The target is Glutaredoxin-1, with the sequence: MSKAFVDGLLQSHKVVVFSKSYCPYCHKARSALDSVNVKPDALQWIEIDDRKDCDEIQNYLGSLTGARSVPRVFINGKFFGGGDDTAAAAKNGKLAKLLQEAGAI

The starting binder is a nanobody, numbered sequentially along its chain: QVQLQESGGGLVQAGGSLRLSCAASGYTISDLLNAWYRQAPGKEREFVAAIFKNDETVYADSVKGRFTISRDNAKNTVYLQMNSLKPEDTAVYYCAAVRHTLGDWTVYWGQGTQVTVSS

All structures and outcomes here are computed, and none is measured.

In the prediction, p.Val58Tyr with p.His100Tyr seems to hurt binding. Binder Val58, in CDR2, rests against target His27 and Lys28, while His100, in CDR3, only grazes target Tyr25 and Ser69. The variant cannot be placed reliably on the target, so contacts cannot show which tyrosine is responsible. The starting design remains the template, the best design so far, on which each new variant is built.

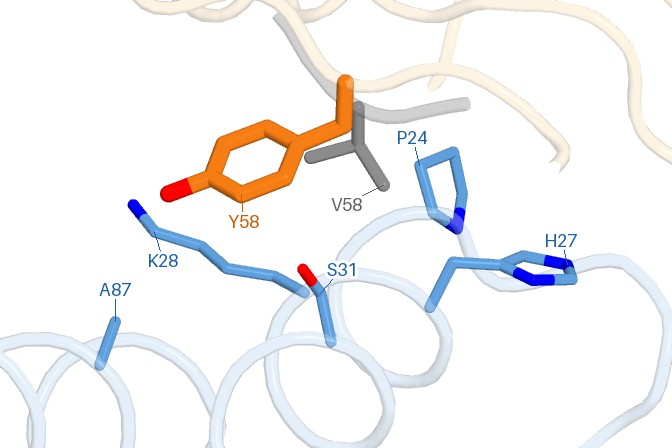
Mutation p.Val58Tyr, with the old side chain gray, the new one orange, and target residues including His27, Lys28 and Ser31 blue. Throughout, dashed lines are the polar contacts of just the one model drawn; the text goes by what most predictions agree on, which may be fewer bonds.

The p.Phe52Leu variant's predicted affinity for the target decreases. Phe52, in CDR2, lies against target Pro24, Tyr25 and Lys28, and with leucine there is no dependable model of the complex. Leucine is also hydrophobic, which suggests that the ring's size or flat face matters here. The template keeps Phe52.

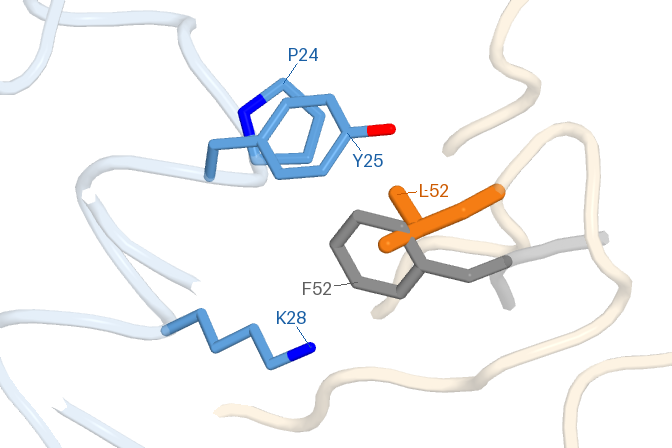
Mutation p.Phe52Leu beside target Pro24, Tyr25 and Lys28.

Relative to the template, p.Leu33Ala strengthens the modelled association with the target. Leu33, in CDR1, touches target Pro24 and Tyr25, whereas alanine reaches only Tyr25. Target Pro24 loses contact with binder Phe47 but meets binder Val98, and binder Gly103 gains a backbone-to-backbone hydrogen bond with target Ser69. The smaller side chain may let CDR3 settle closer. This variant becomes the template.

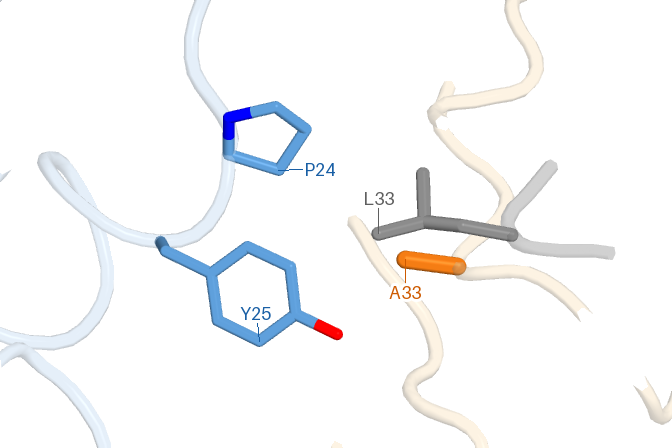
Mutation p.Leu33Ala beside target Pro24 and Tyr25.

As modelled, p.Phe52Leu with p.Val107Met seems to hurt binding severely. The ring covering target Pro24, Tyr25 and Lys28 is again removed, and a longer side chain replaces CDR3 Val107, which only brushes target Tyr22. No trustworthy binding geometry emerges. The result fits a need for Phe52, though methionine's share is unknown. Neither mutation is kept.

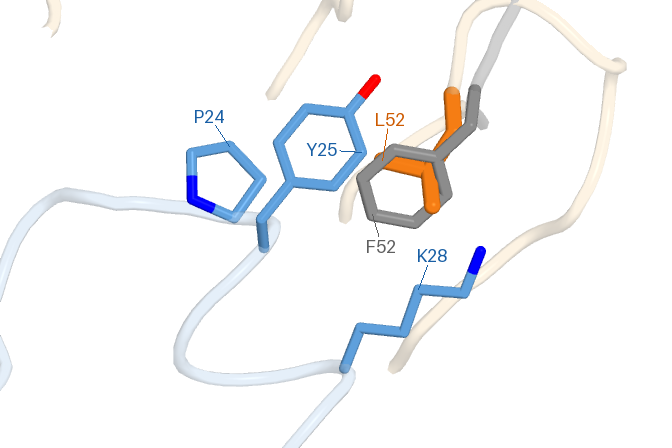
Mutation p.Phe52Leu with target Pro24, Tyr25 and Lys28.

The computed affinity of the variant carrying p.Glu56Trp and p.Val107Met decreases. Glu56, in CDR2, forms salt bridges with target Lys28 and Lys91, despite sitting near target Asp84. Tryptophan spreads over target Lys28, Ser31, Ala32 and Ala87 but cannot pair charges, and binder Met107 finds no lasting partner. Binder Ala33 also leaves target Tyr25, and binder Asp104 loses target Lys20 and Gln58. The added surface probably fails to repay the lost polar bonds, and the template stands.

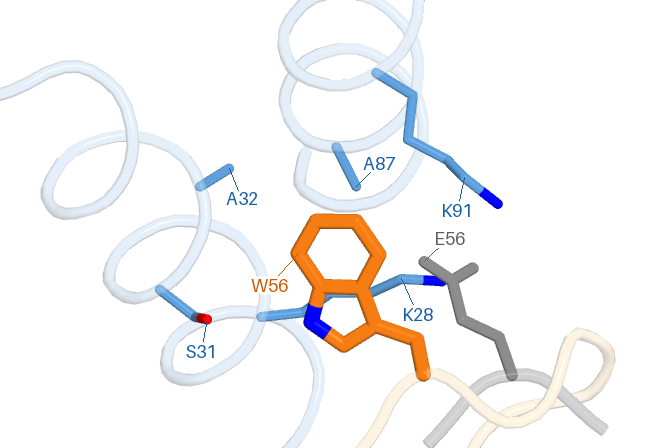
Mutation p.Glu56Trp among target Lys28, Ser31, Ala32, Ala87 and Lys91.

Relative to the template, p.Val58Leu with p.Trp105Tyr strengthens the predicted association. Leucine keeps valine's contacts with target His27 and Lys28, and binder framework Tyr37 gains a hydrogen bond to that histidine. In CDR3, Trp105 touches target Cys23, Tyr25 and Val70 and hydrogen-bonds to the Val70 backbone; the smaller tyrosine lies against target Lys20, Tyr22, Cys23 and Val70. Binder Gly103 loses its bond to target Ser69, and binder Asp104 its salt bridge to target Arg68. A better fit may outweigh these losses, though neither mutation can be credited alone. Both enter the template.

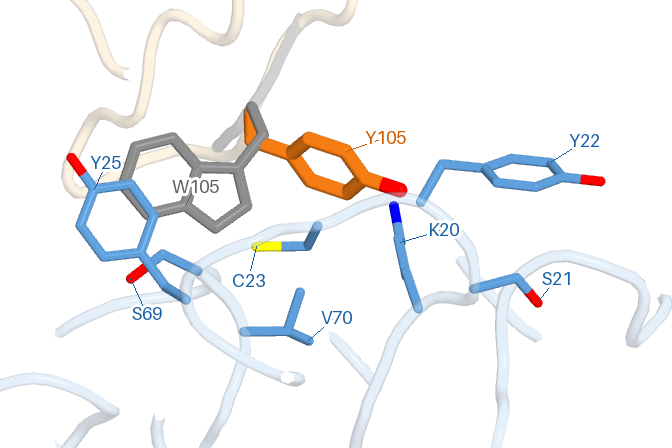
Mutation p.Trp105Tyr near target Lys20, Tyr22, Cys23, Tyr25 and Val70.

In the model, p.Thr101Arg seems not to matter for binding. Thr101, in CDR3, skims target Ser69, and arginine makes no persistent contact. Binder Gly103 and Asp104 regain their bonds to target Ser69 and Arg68, while binder Tyr105 slips off target Tyr22. These shifts may cancel, and the mutation is not retained.

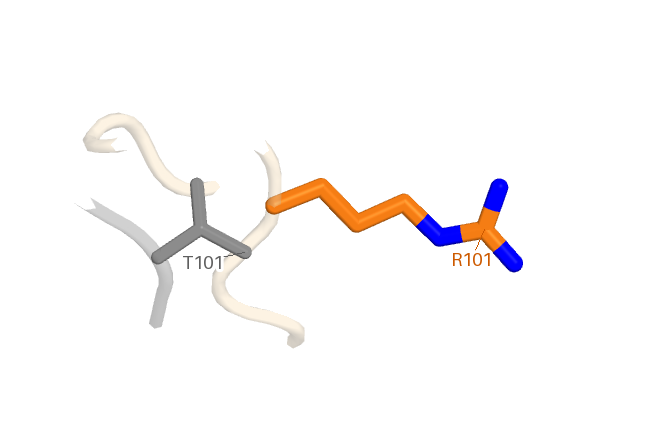
Mutation p.Thr101Arg, with no target residue close enough to draw.

With p.Gly103Leu and p.Asp104Ile, both in CDR3, predicted affinity decreases. Glycine lightly touches target Arg68 and Ser69, and leucine merely grazes Arg68. Isoleucine gives up aspartate's salt bridge to target Lys20 and hydrogen bond to target Gln58, with no steady contact in return. Binder Ala50 and His100 pick up target Pro24 and Ser69, but binder Tyr105 loses target Tyr22. Hydrophobic side chains probably suit this polar patch poorly. The template is unchanged.

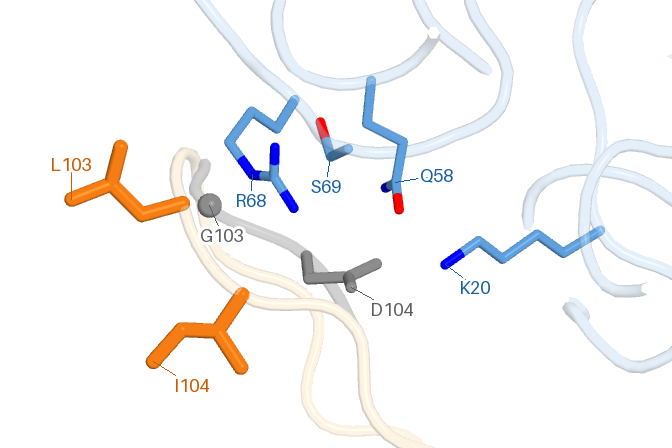
Mutations p.Gly103Leu and p.Asp104Ile near target Lys20, Gln58, Arg68 and Ser69.

Relative to the template, p.Val98Phe with p.Asp104Tyr weakens the computed association. At CDR3 position 98, phenylalanine adds target Tyr22 to valine's contact with Pro24, while binder Tyr105 loses that same tyrosine. Binder Tyr104 leans on target Arg68 but lacks aspartate's bonds to target Lys20 and Gln58. Removal of the acid is a plausible cause shared with the previous variant, although neither isolates it. Both mutations are dropped.

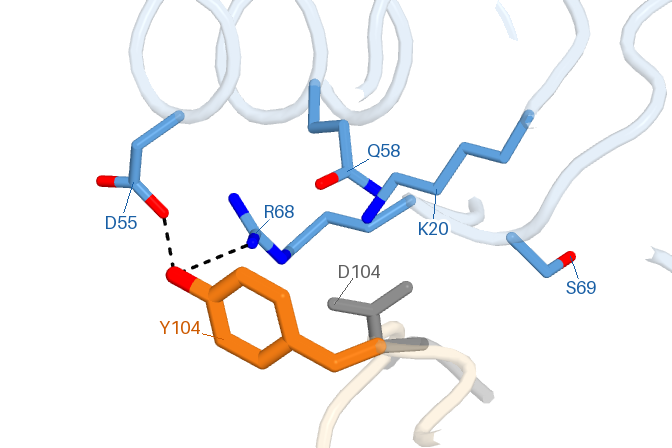
Mutation p.Asp104Tyr near target Lys20, Gln58, Arg68 and Ser69.

By prediction, p.Tyr105Phe seems to make no real difference to binding. Phenylalanine meets the same target residues as tyrosine, namely Lys20, Tyr22, Cys23 and Val70, though binder Ala33 loses target Tyr25. The ring therefore appears to matter more than its hydroxyl. The template keeps Tyr105.

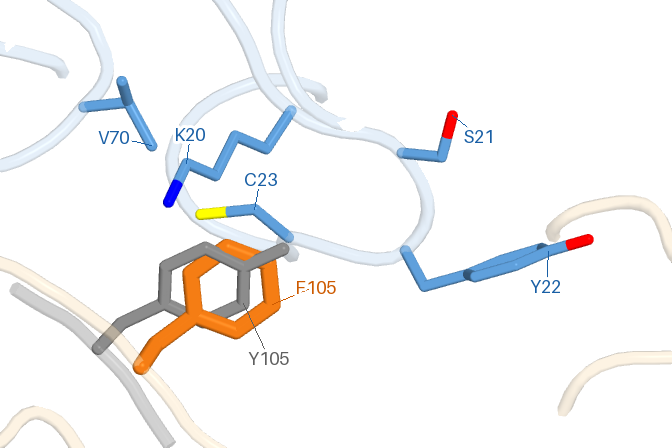
Mutation p.Tyr105Phe beside target Lys20, Tyr22, Cys23 and Val70.

The modelled affinity of the variant with p.Leu58Tyr and p.Thr101Gln decreases sharply. Leucine sits on target His27 and Lys28, whereas tyrosine shifts to Lys28 and Ser31, and the hydrogen bond from binder Tyr37 to target His27 disappears. Glutamine holds no steady contact where threonine brushed target Ser69. Since position 101 tolerates arginine, an oversized ring at 58 is the likelier cause. The template stays as it is.

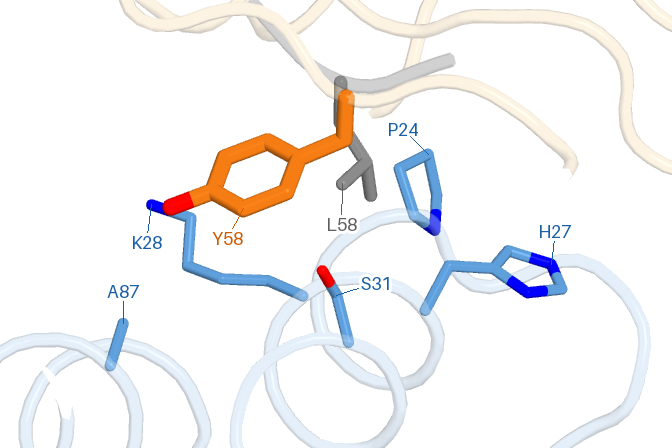
Mutation p.Leu58Tyr near target His27, Lys28 and Ser31.

Relative to the template, p.Asn34Met with p.His100Tyr strengthens the predicted association. Position 34, in CDR1, has no stable target contact before or after. Binder His100 rests on target Tyr25 and hydrogen-bonds to the target Val70 backbone, while tyrosine only skims target Ala67 and Ser69. Binder Gly103 and Asp104 recover their bonds to target Ser69 and Arg68, and binder Tyr105 trades target Lys20, Tyr22 and Val70 for Tyr25. The mutated residues' own contacts do not explain the gain, which may come from a reseating of CDR3. Both mutations join the template.

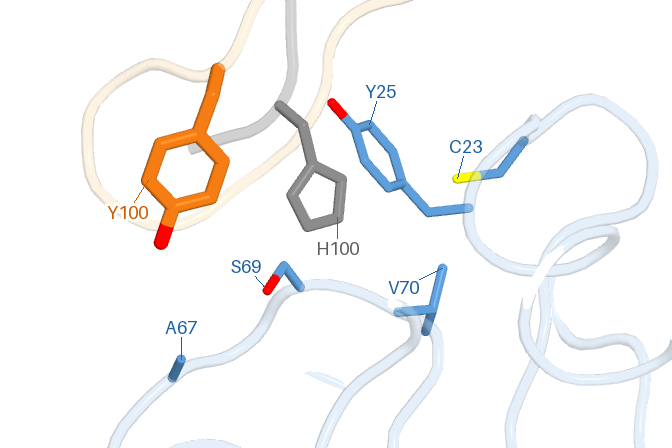
Mutation p.His100Tyr near target Tyr25, Ala67, Ser69 and Val70.

As computed, p.Asp55Gly with p.Leu102Asp seems not to matter for binding. Neither CDR2 position 55 nor CDR3 position 102 engages the target steadily in either form, which probably explains why such different chemistry is tolerated. Neither mutation is carried forward.

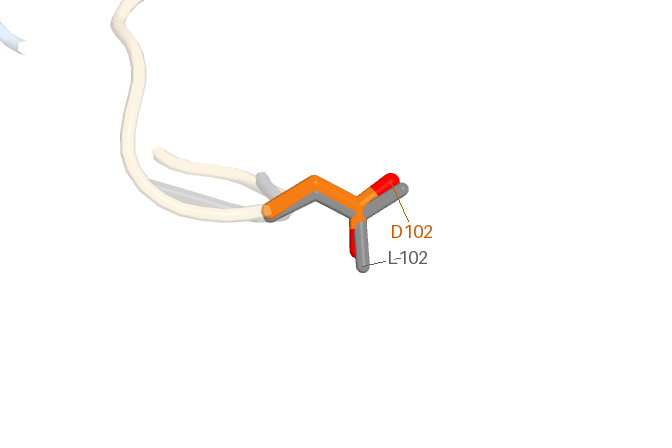
Mutation p.Leu102Asp, with no target residue near enough to show.

The p.Val98Leu variant's predicted affinity is maintained. Leucine keeps valine's contact with target Pro24 and also reaches Cys23. Binder Ala35 and Val107 gain contacts with target Pro24 and Tyr22 respectively, while binder Arg45 loses that tyrosine. The extra packing brings no clear benefit, so Val98 stays.

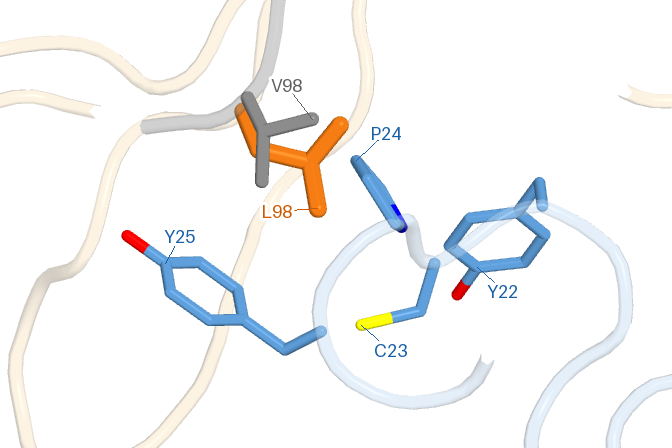
Mutation p.Val98Leu beside target Tyr22, Cys23, Pro24 and Tyr25.

Relative to the template, p.Val98Ile leaves the modelled association essentially unaltered. Isoleucine extends valine's contact with target Pro24 to include Tyr25. Covering the proline with an aliphatic side chain appears sufficient, and the template again keeps valine.

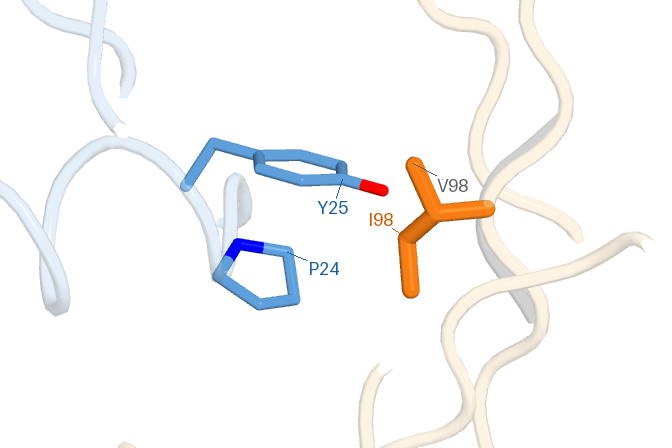
Mutation p.Val98Ile beside target Pro24 and Tyr25.

In the prediction, p.Tyr105Arg with p.Val107Asp seems to hurt binding greatly. Binder Tyr105 lies against target Cys23, Tyr25 and Ser69; arginine instead touches target Lys20 and Cys23 and hydrogen-bonds to the backbone of Ser21 and Tyr22. Aspartate finds no lasting contact where valine grazed target Tyr22. Binder Ala33 and Tyr100 gain contacts, but binder Gly103 and Asp104 lose their hydrogen bonds to target Ser69 and Gln58. Replacing a ring with a positive charge beside a lysine may be costly, as may an acid without a target partner. Neither mutation is kept.

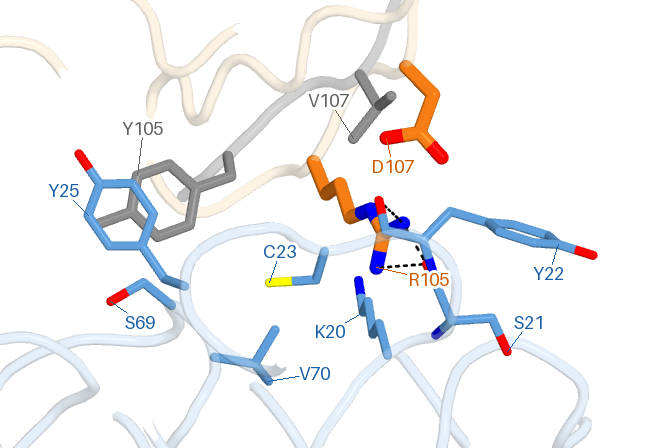
Mutations p.Tyr105Arg and p.Val107Asp near target Lys20, Ser21, Tyr22, Cys23 and Tyr25.

The best design overall carries p.Leu33Ala, p.Asn34Met, p.Val58Leu, p.His100Tyr and p.Trp105Tyr. It is predicted to bind far better than the starting design, with moderate confidence in its interface.

Its sequence is: QVQLQESGGGLVQAGGSLRLSCAASGYTISDLAMAWYRQAPGKEREFVAAIFKNDETLYADSVKGRFTISRDNAKNTVYLQMNSLKPEDTAVYYCAAVRYTLGDYTVYWGQGTQVTVSS

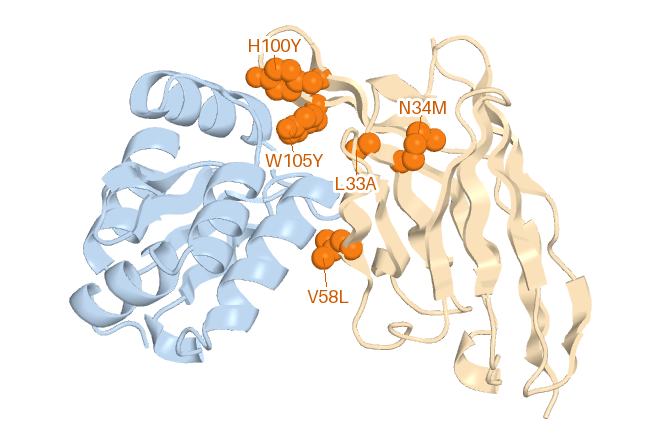
The final complex, with the target pale blue, the binder pale orange and the side chains that differ from the start as orange spheres.

The predictions favor a binder that covers the target stretch from Tyr22 to Lys28 with well-sized hydrophobic side chains. On the binder, that means phenylalanine at 52, a small residue such as alanine at 33, valine, leucine or isoleucine at 98, and leucine at 58 together with tyrosine or phenylalanine at 105. The framework takes part too, with binder Tyr37, Arg45, Phe47 and Trp109 gathered around target Tyr22 and His27.

Around this core, the models favor polar anchors: binder Glu56 against target Lys28 and Lys91, binder Asp104 against target Gln58 and Arg68, and the backbone of binder Gly103 against target Ser69. Binder Met34 and Tyr100 are favored as a pair, for reasons that remain uncertain, while binder positions 55, 101 and 102 appear tolerant.

The predictions argue against leucine at binder position 52. On the evidence of paired mutations only, they also disfavor tyrosine at 58, hydrophobic or aromatic replacements for the acids at 56 and 104, and arginine at 105 combined with aspartate at 107.